# Side-chain requirements of a minibinder against a bacterial cytosolic protein

The target was a bacterial cytosolic protein with the sequence: MKAFISRYFSNHSETSEQHKDEKLVTHYYNAKHEELIRGVESLFPSPSEIVAVSKERGEITVKYKGKRRAFVVATIIMVRPFRIAVDFSVTTDSGGPVDLGFSRNLIVNLYDELDGQFTRVDPS

The starting design was an 85-residue minibinder: NEDELNDNVMTPESIFLIEMWEATNEFKLLLRQGMDLVIENGGDPDADAALQRLYKQFHQAKADGNLEGMRAVVEELRAFVKAQQ

Structure prediction before any mutation:
């Protein structure tokens, strides 16, 4: 993981509370924590590989295998009862061409799928 | 279903995870700011030794569940950002 960061800035997109790109601002859902964990797992069917699921840490790690290979970390945190924050971090494989927006677009698509499955709410 | 109810109850463990999540969000904000400033100053953030070290240290502290270590890295990164301005 650490060694592939040599193009981190060029090949990386992530969500955050105060992201300047409105499509990459953290999404919140009125849902049960375990339901969201299962929902996020369902976003990554074969041939993608879910490398780790930690319900205790609210973290899912994925080797994404779509149009490009990427490493995805999803963070699913109950900030209060029935208010769950979901964040994504995506780093495309540095062995291929420069990202060119792939990591960003993957996040946008993942959020669109979640928004269709769960009730999105405002941050706290 | 008691397991579902417990899944949405705030516990000391979930509060600790929220604090780690908050530190991670602060780290992300400062890391983006630091990368942008390195670019503005004519550098390459992917080659910046301080950013690489701080990223590695933060990730290690987070993997260890070391909230104090995570917060210490956040403060070092904050100082790095200030020095670039």
């Amino acid at each position: 993981m650490k060694a592939f960061i040599s193009r981190y800035f060029s090949n990386h997109s992530e969500t955050s509370e105060q992201h300047k790109d409105e499509k990459l601002v953290t999404h919140y859902y009125n849902a049960k924590h375990e339901e969201l964990i299962r929902g996020v797992e369902s976003l990554f069917p074969s041939p993608s590989e879910i490398v780790a699921v930690s319900k205790e840490r609210g973290e899912i790690t994925v080797k994404y295998k779509g149009k490009r290979r990427a490493f995805v970390v999803a963070t699913i945190i109950m900030v209060r009862p029935f208010r769950i924050a979901v964040d994504f971090s995506v780093t495309t494989d540095s062995g291929g061409p420069v990202d060119l927006g792939f990591s960003r677009n993957l996040i946008v698509n993942l959020y669109d799928e979640l928004d269709g499955q769960f009730t999105r709410v405002d941050p706290s | 279903n008691e397991d579902e109810l417990n899944d949405n109850v705030m516990t000391p463990e979930s509060i600790f995870l929220i604090e780690m999540w908050e530190a991670t969000n602060e780290f992300k904000l400062l890391l983006r700011q630091g990368m942008d400033l390195v670019i503005e100053n004519g550098g390459d953030p992917d080659a910046d030794a301080a950013l690489q070290r701080l990223y590695k240290q933060f990730h290690q502290a987070k993997a260890d569940g070391n909230l104090e270590g995570m917060r210490a890295v956040v403060e070092e990164l904050r100082a790095f950002v200030k020095a670039q301005q």

All structures and outcomes described here were predicted computationally, and none was measured in an experiment.

## Helix 1 and the N-terminal loop

The first variant, R32D, replaced an arginine in helix 1 of the binder that lay against target F9. The predicted verdict was an impaired binder, and the starting design remained the current lead. The variant could not be placed on the target with confidence. Aspartate both shortened the side chain and reversed its charge, so the loss of the F9 contact was not necessarily the cause.

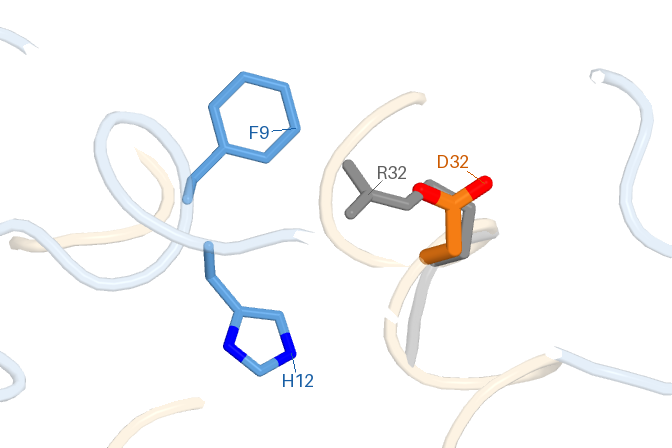
R32D laid onto the earlier design's pose near target F9 and H12, with the old side chain in gray, the new one in orange and target residues in blue. Throughout, dashed lines are the polar contacts of just the one model drawn; the text follows the consensus of the predictions, so the two can differ.

N8I altered the binder's N-terminal loop, where the asparagine rested on target M78 and F82. This variant was predicted to bind less tightly than the current lead. No reliable arrangement of the complex emerged. Although both target residues were hydrophobic, a β-branched side chain may have suited the local loop conformation poorly.

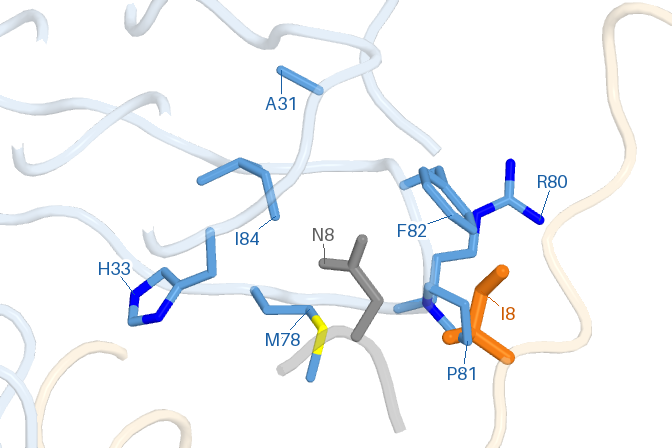
N8I superimposed on the earlier pose, with target M78, P81, F82 and their neighbors.

N8H exchanged the same asparagine, beside target M78 and F82, for histidine. Its computed effect on binding was unfavorable. The binding mode was again uncertain. Histidine can donate and accept hydrogen bonds as asparagine does, which suggested that polarity alone was not enough at this position in the starting design.

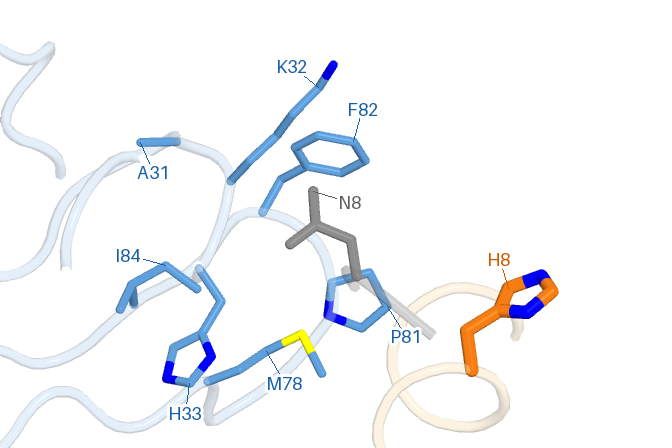
N8H laid onto the earlier pose, near target H33, M78, P81 and F82.

## The loops and the contact with the target's strands

G65E added a side chain in the binder loop after helix 2, where glycine had only grazed target R57. The variant was judged an improved binder in the prediction and became the current lead. E65 formed a salt bridge with target R57. The gain probably came from giving this positive charge an acidic partner, which glycine could not supply.

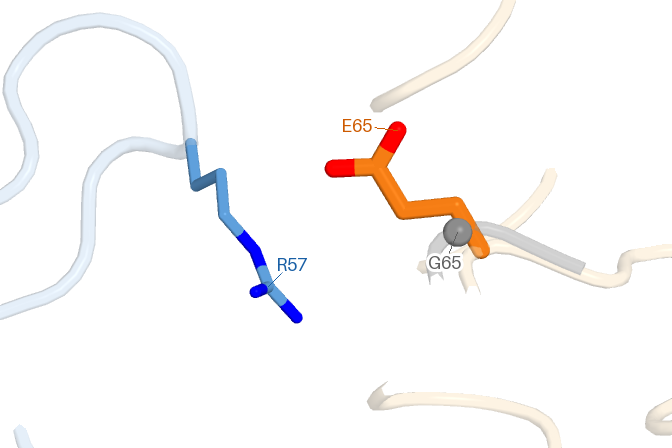
The G65E mutation and target R57.

W21K removed a helix 1 tryptophan that contacted target E17, Y28, I77, V79 and A85 and hydrogen-bonded to target D87. The variant was expected to bind more weakly than the current lead, and G65E was carried forward alone. No dependable pose was obtained. Lysine might in principle have paired with the nearby acids, but its flexible chain was unlikely to replace a broad indole ring lying across the hydrophobic face of the strands.

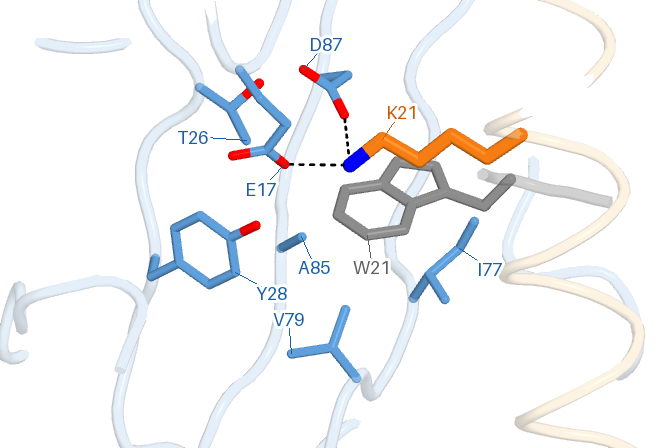
W21K among target E17, Y28, I77, V79, A85 and D87.

N8G removed the side chain of the binder's loop asparagine, which in the current lead touched target F82. The predicted effect on binding was strongly unfavorable, and the asparagine stayed. The position of the variant on the target was unresolved. Glycine increases backbone freedom, and the interface as it then stood may have been unable to absorb a looser loop.

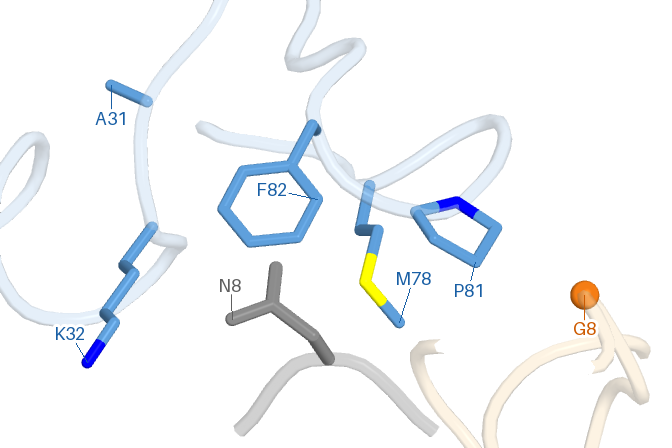
N8G overlaid on the earlier pose, beside target M78, P81 and F82.

## The target's N-terminal helix and the length of helix 1

Q52E placed a negative charge in binder helix 2, at a glutamine that packed against target I5. The computed verdict was a greatly improved binder, and Q52E/G65E became the current lead. E52 formed a salt bridge with target R7 and lay against target F4.

The surrounding contacts shifted as well. Binder M35, V38 and I39 all gained packing against target I5, while binder D7, P45 and D46 lost their packing against target K32, F9 and R7, respectively. Because glutamate and glutamine are nearly the same size, the new charge pair plausibly favored a different seating of the target's N-terminal helix, with I5 in a hydrophobic cluster.

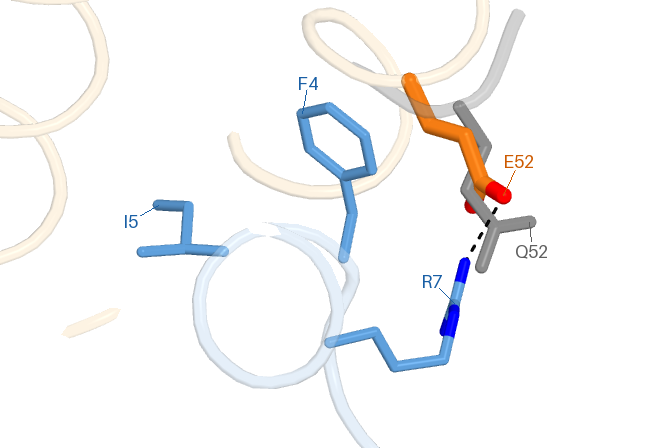
Q52E with target F4, I5 and R7.

L29A truncated a leucine of binder helix 1 that leaned on target Q18. The variant was predicted to bind about as tightly as the current lead and was not adopted. Alanine scarcely reached Q18, which implied that the contact between leucine and this polar loop residue had contributed little.

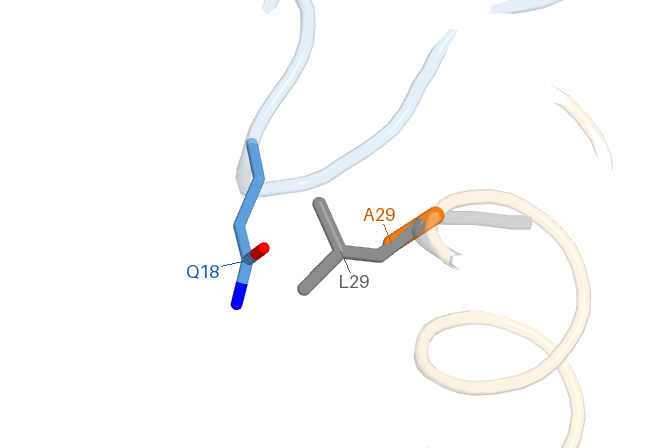
L29A next to target Q18.

I18T introduced a hydroxyl group into helix 1, where isoleucine had contacted target M78 and V79. Its modelled effect on binding was essentially null, and isoleucine was retained. The threonine hydrogen-bonded to the backbone of target M78, so a polar interaction may have roughly compensated for the lost hydrophobic packing.

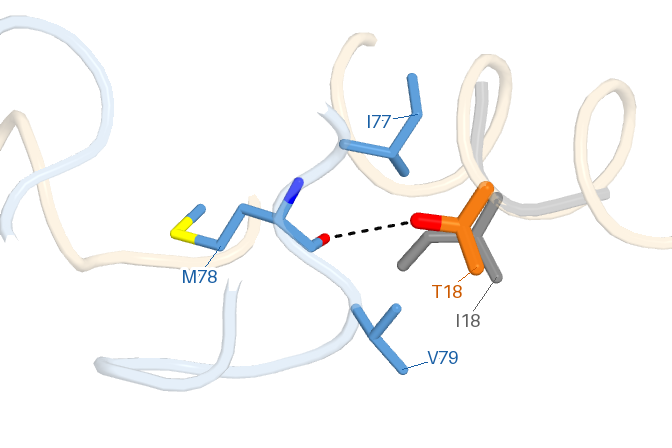
I18T alongside target I77, M78 and V79.

M35I changed the helix 1 methionine that touched target I5, Y8 and F9. The prediction indicated a severely impaired binder, and the mutation was discarded. No trustworthy complex was available for inspection. Since both residues are hydrophobic, shape was the likely cause: a long, flexible methionine can fit between aromatic rings, whereas isoleucine is shorter and carries its bulk close to the backbone.

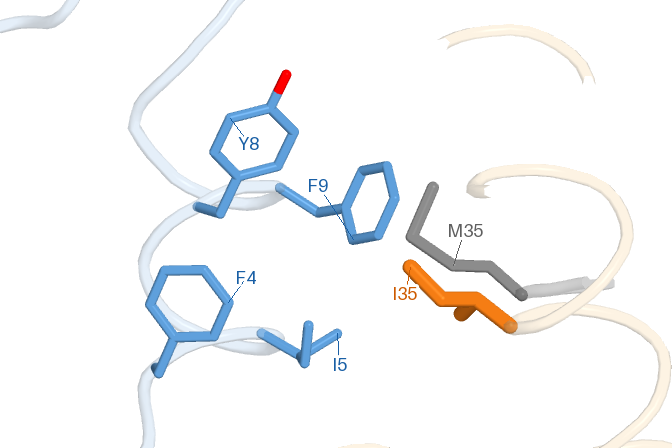
M35I with target F4, I5, Y8 and F9.

## The target's E56–R57 loop and N-terminus

E13R reversed a charge near the beginning of binder helix 1, where glutamate had made no persistent contact with the target. The variant was predicted to bind more tightly, making E13R/Q52E/G65E the current lead. R13 lay against target E56 and hydrogen-bonded to its backbone. Arginine offered greater reach and hydrogen-bond donors that glutamate lacked, and its charge was probably more welcome beside an acidic residue.

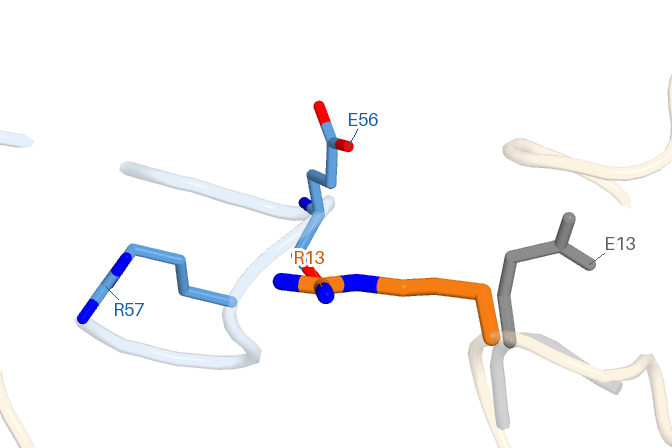
E13R near target E56 and R57.

D48N neutralized a helix 2 aspartate that contacted target A3, F4 and I5 and hydrogen-bonded to the backbone of the latter two. The computed effect on binding was negligible, and the current lead stood. N48 preserved both hydrogen bonds and packed against target K2 and I5, while binder D7 gained a contact with target H33. Hydrogen bonding to the start of the target helix thus appeared not to require a formal charge.

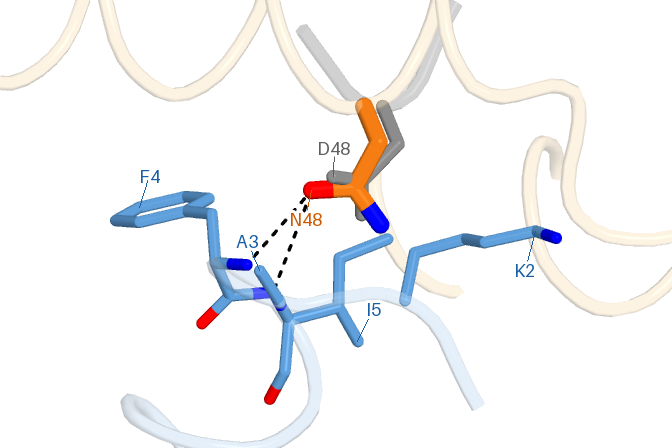
D48N beside target K2, A3, F4 and I5.

R13V substituted valine for the binder arginine that engaged target E56 through packing and a backbone hydrogen bond. The predicted verdict was a poorer binder, so arginine was kept. Valine made only marginal contact with E56. Binder E65 also lost its packing against target R57, although binder D7 picked up target H33. A short, nonpolar side chain presumably could not maintain the hold on this target loop.

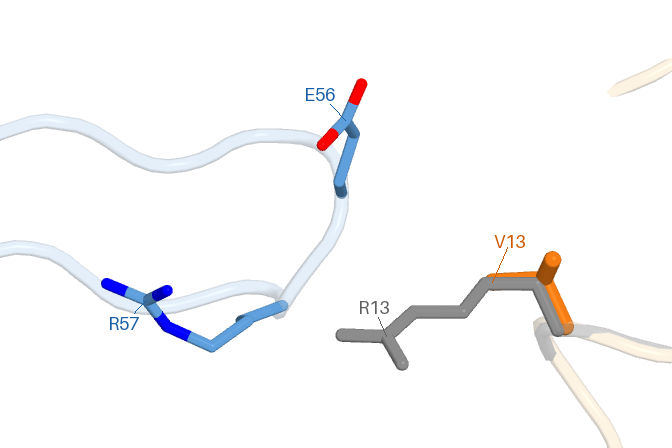
R13V with target E56 and R57.

L51V shortened a helix 2 leucine that rested against target F4 and I5. The variant was expected to bind about as well as the current lead and was not carried forward. Valine reached the same two residues, suggesting that this site tolerated a somewhat smaller hydrophobic side chain.

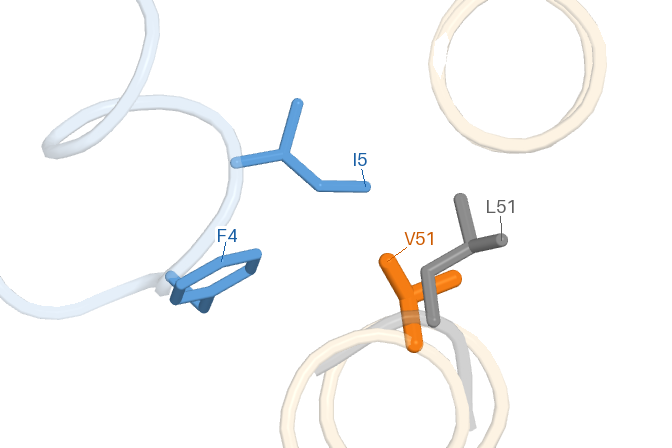
L51V next to target F4 and I5.

A63W put a large aromatic residue near the end of binder helix 2, where alanine had only brushed target R57. Its predicted effect on binding was unfavorable, and alanine was retained. W63 packed against R57 and hydrogen-bonded to it through its own backbone, but distant contacts also changed. Binder L31 moved from target Y8 to F9, and binder D46 gained packing and a hydrogen bond with F9, while binder L29 and R32 lost target Q18 and F9, respectively. The bulky ring may have shifted the binder at a cost greater than the local gain, although the contacts did not settle this.

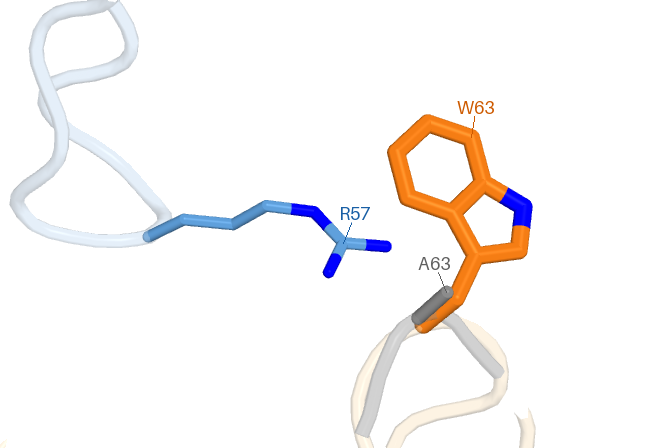
The A63W mutation and target R57.

## Contacts with target F9 and F82

R32P introduced proline into helix 1 in place of the arginine that touched target F9. The computed verdict was an equivalent binder, and the current lead was unchanged. P32 had no lasting contact with the target, while binder M35 and D7 gained contacts with target F4 and H33, respectively. Proline usually disrupts helices, and the contacts did not explain its tolerance here. The arginine's packing appeared dispensable, so the earlier R32D result may have reflected the negative charge or the different background.

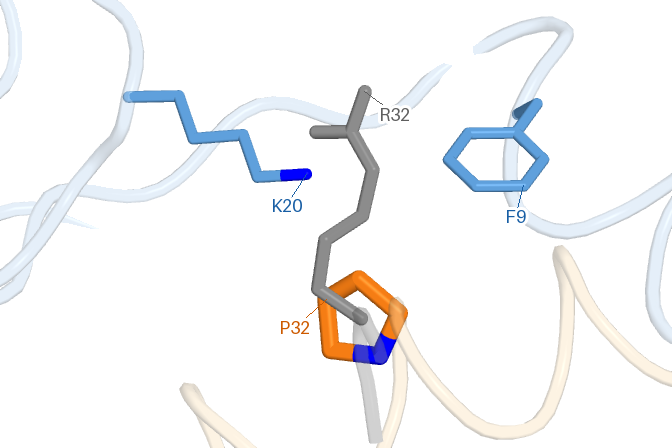
R32P with target F9 and K20.

N8G was then made in the E13R/Q52E/G65E background, where the binder asparagine still lay against target F82. The variant was predicted to bind about as tightly as the current lead and was not adopted. Glycine made only glancing contact with target M78 and P81. The same mutation had carried a large predicted penalty before Q52E and E13R were present, which suggested that better anchoring elsewhere had reduced the dependence on this loop.

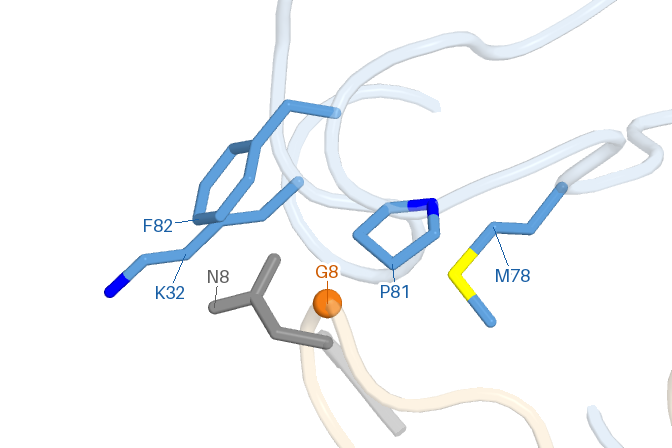
N8G near target K32, M78, P81 and F82.

## The interface as a whole

The best design of the series was E13R/Q52E/G65E, which ranked far above the starting design and had a confidently predicted interface.

Its sequence was: NEDELNDNVMTPRSIFLIEMWEATNEFKLLLRQGMDLVIENGGDPDADAALERLYKQFHQAKADENLEGMRAVVEELRAFVKAQQ

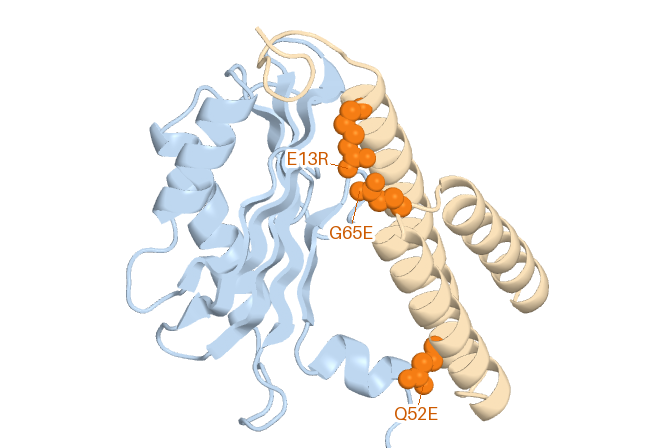
The final complex, with the target in pale blue, the binder in pale orange and the side chains that differ from the start shown as orange spheres.

The predictions favored two hydrophobic anchors on the binder: tryptophan at position 21, lying across the target's strands, and methionine at position 35, against target I5, Y8 and F9. Around these they favored complementary charges, with glutamate at position 52 for target R7, glutamate at position 65 for target R57 and arginine at position 13 for target E56. Of these three, position 52 gave the largest predicted gain. Binder positions 18, 29, 48 and 51 were more permissive, accepting threonine, alanine, asparagine and valine, respectively, without evident benefit or cost.

The predictions disfavored lysine at binder position 21, isoleucine at 35, valine at 13, tryptophan at 63 and, in the starting design, aspartate at 32. Asparagine remained the safest residue at position 8, where a replacement was tolerated only once all three charged mutations were in place.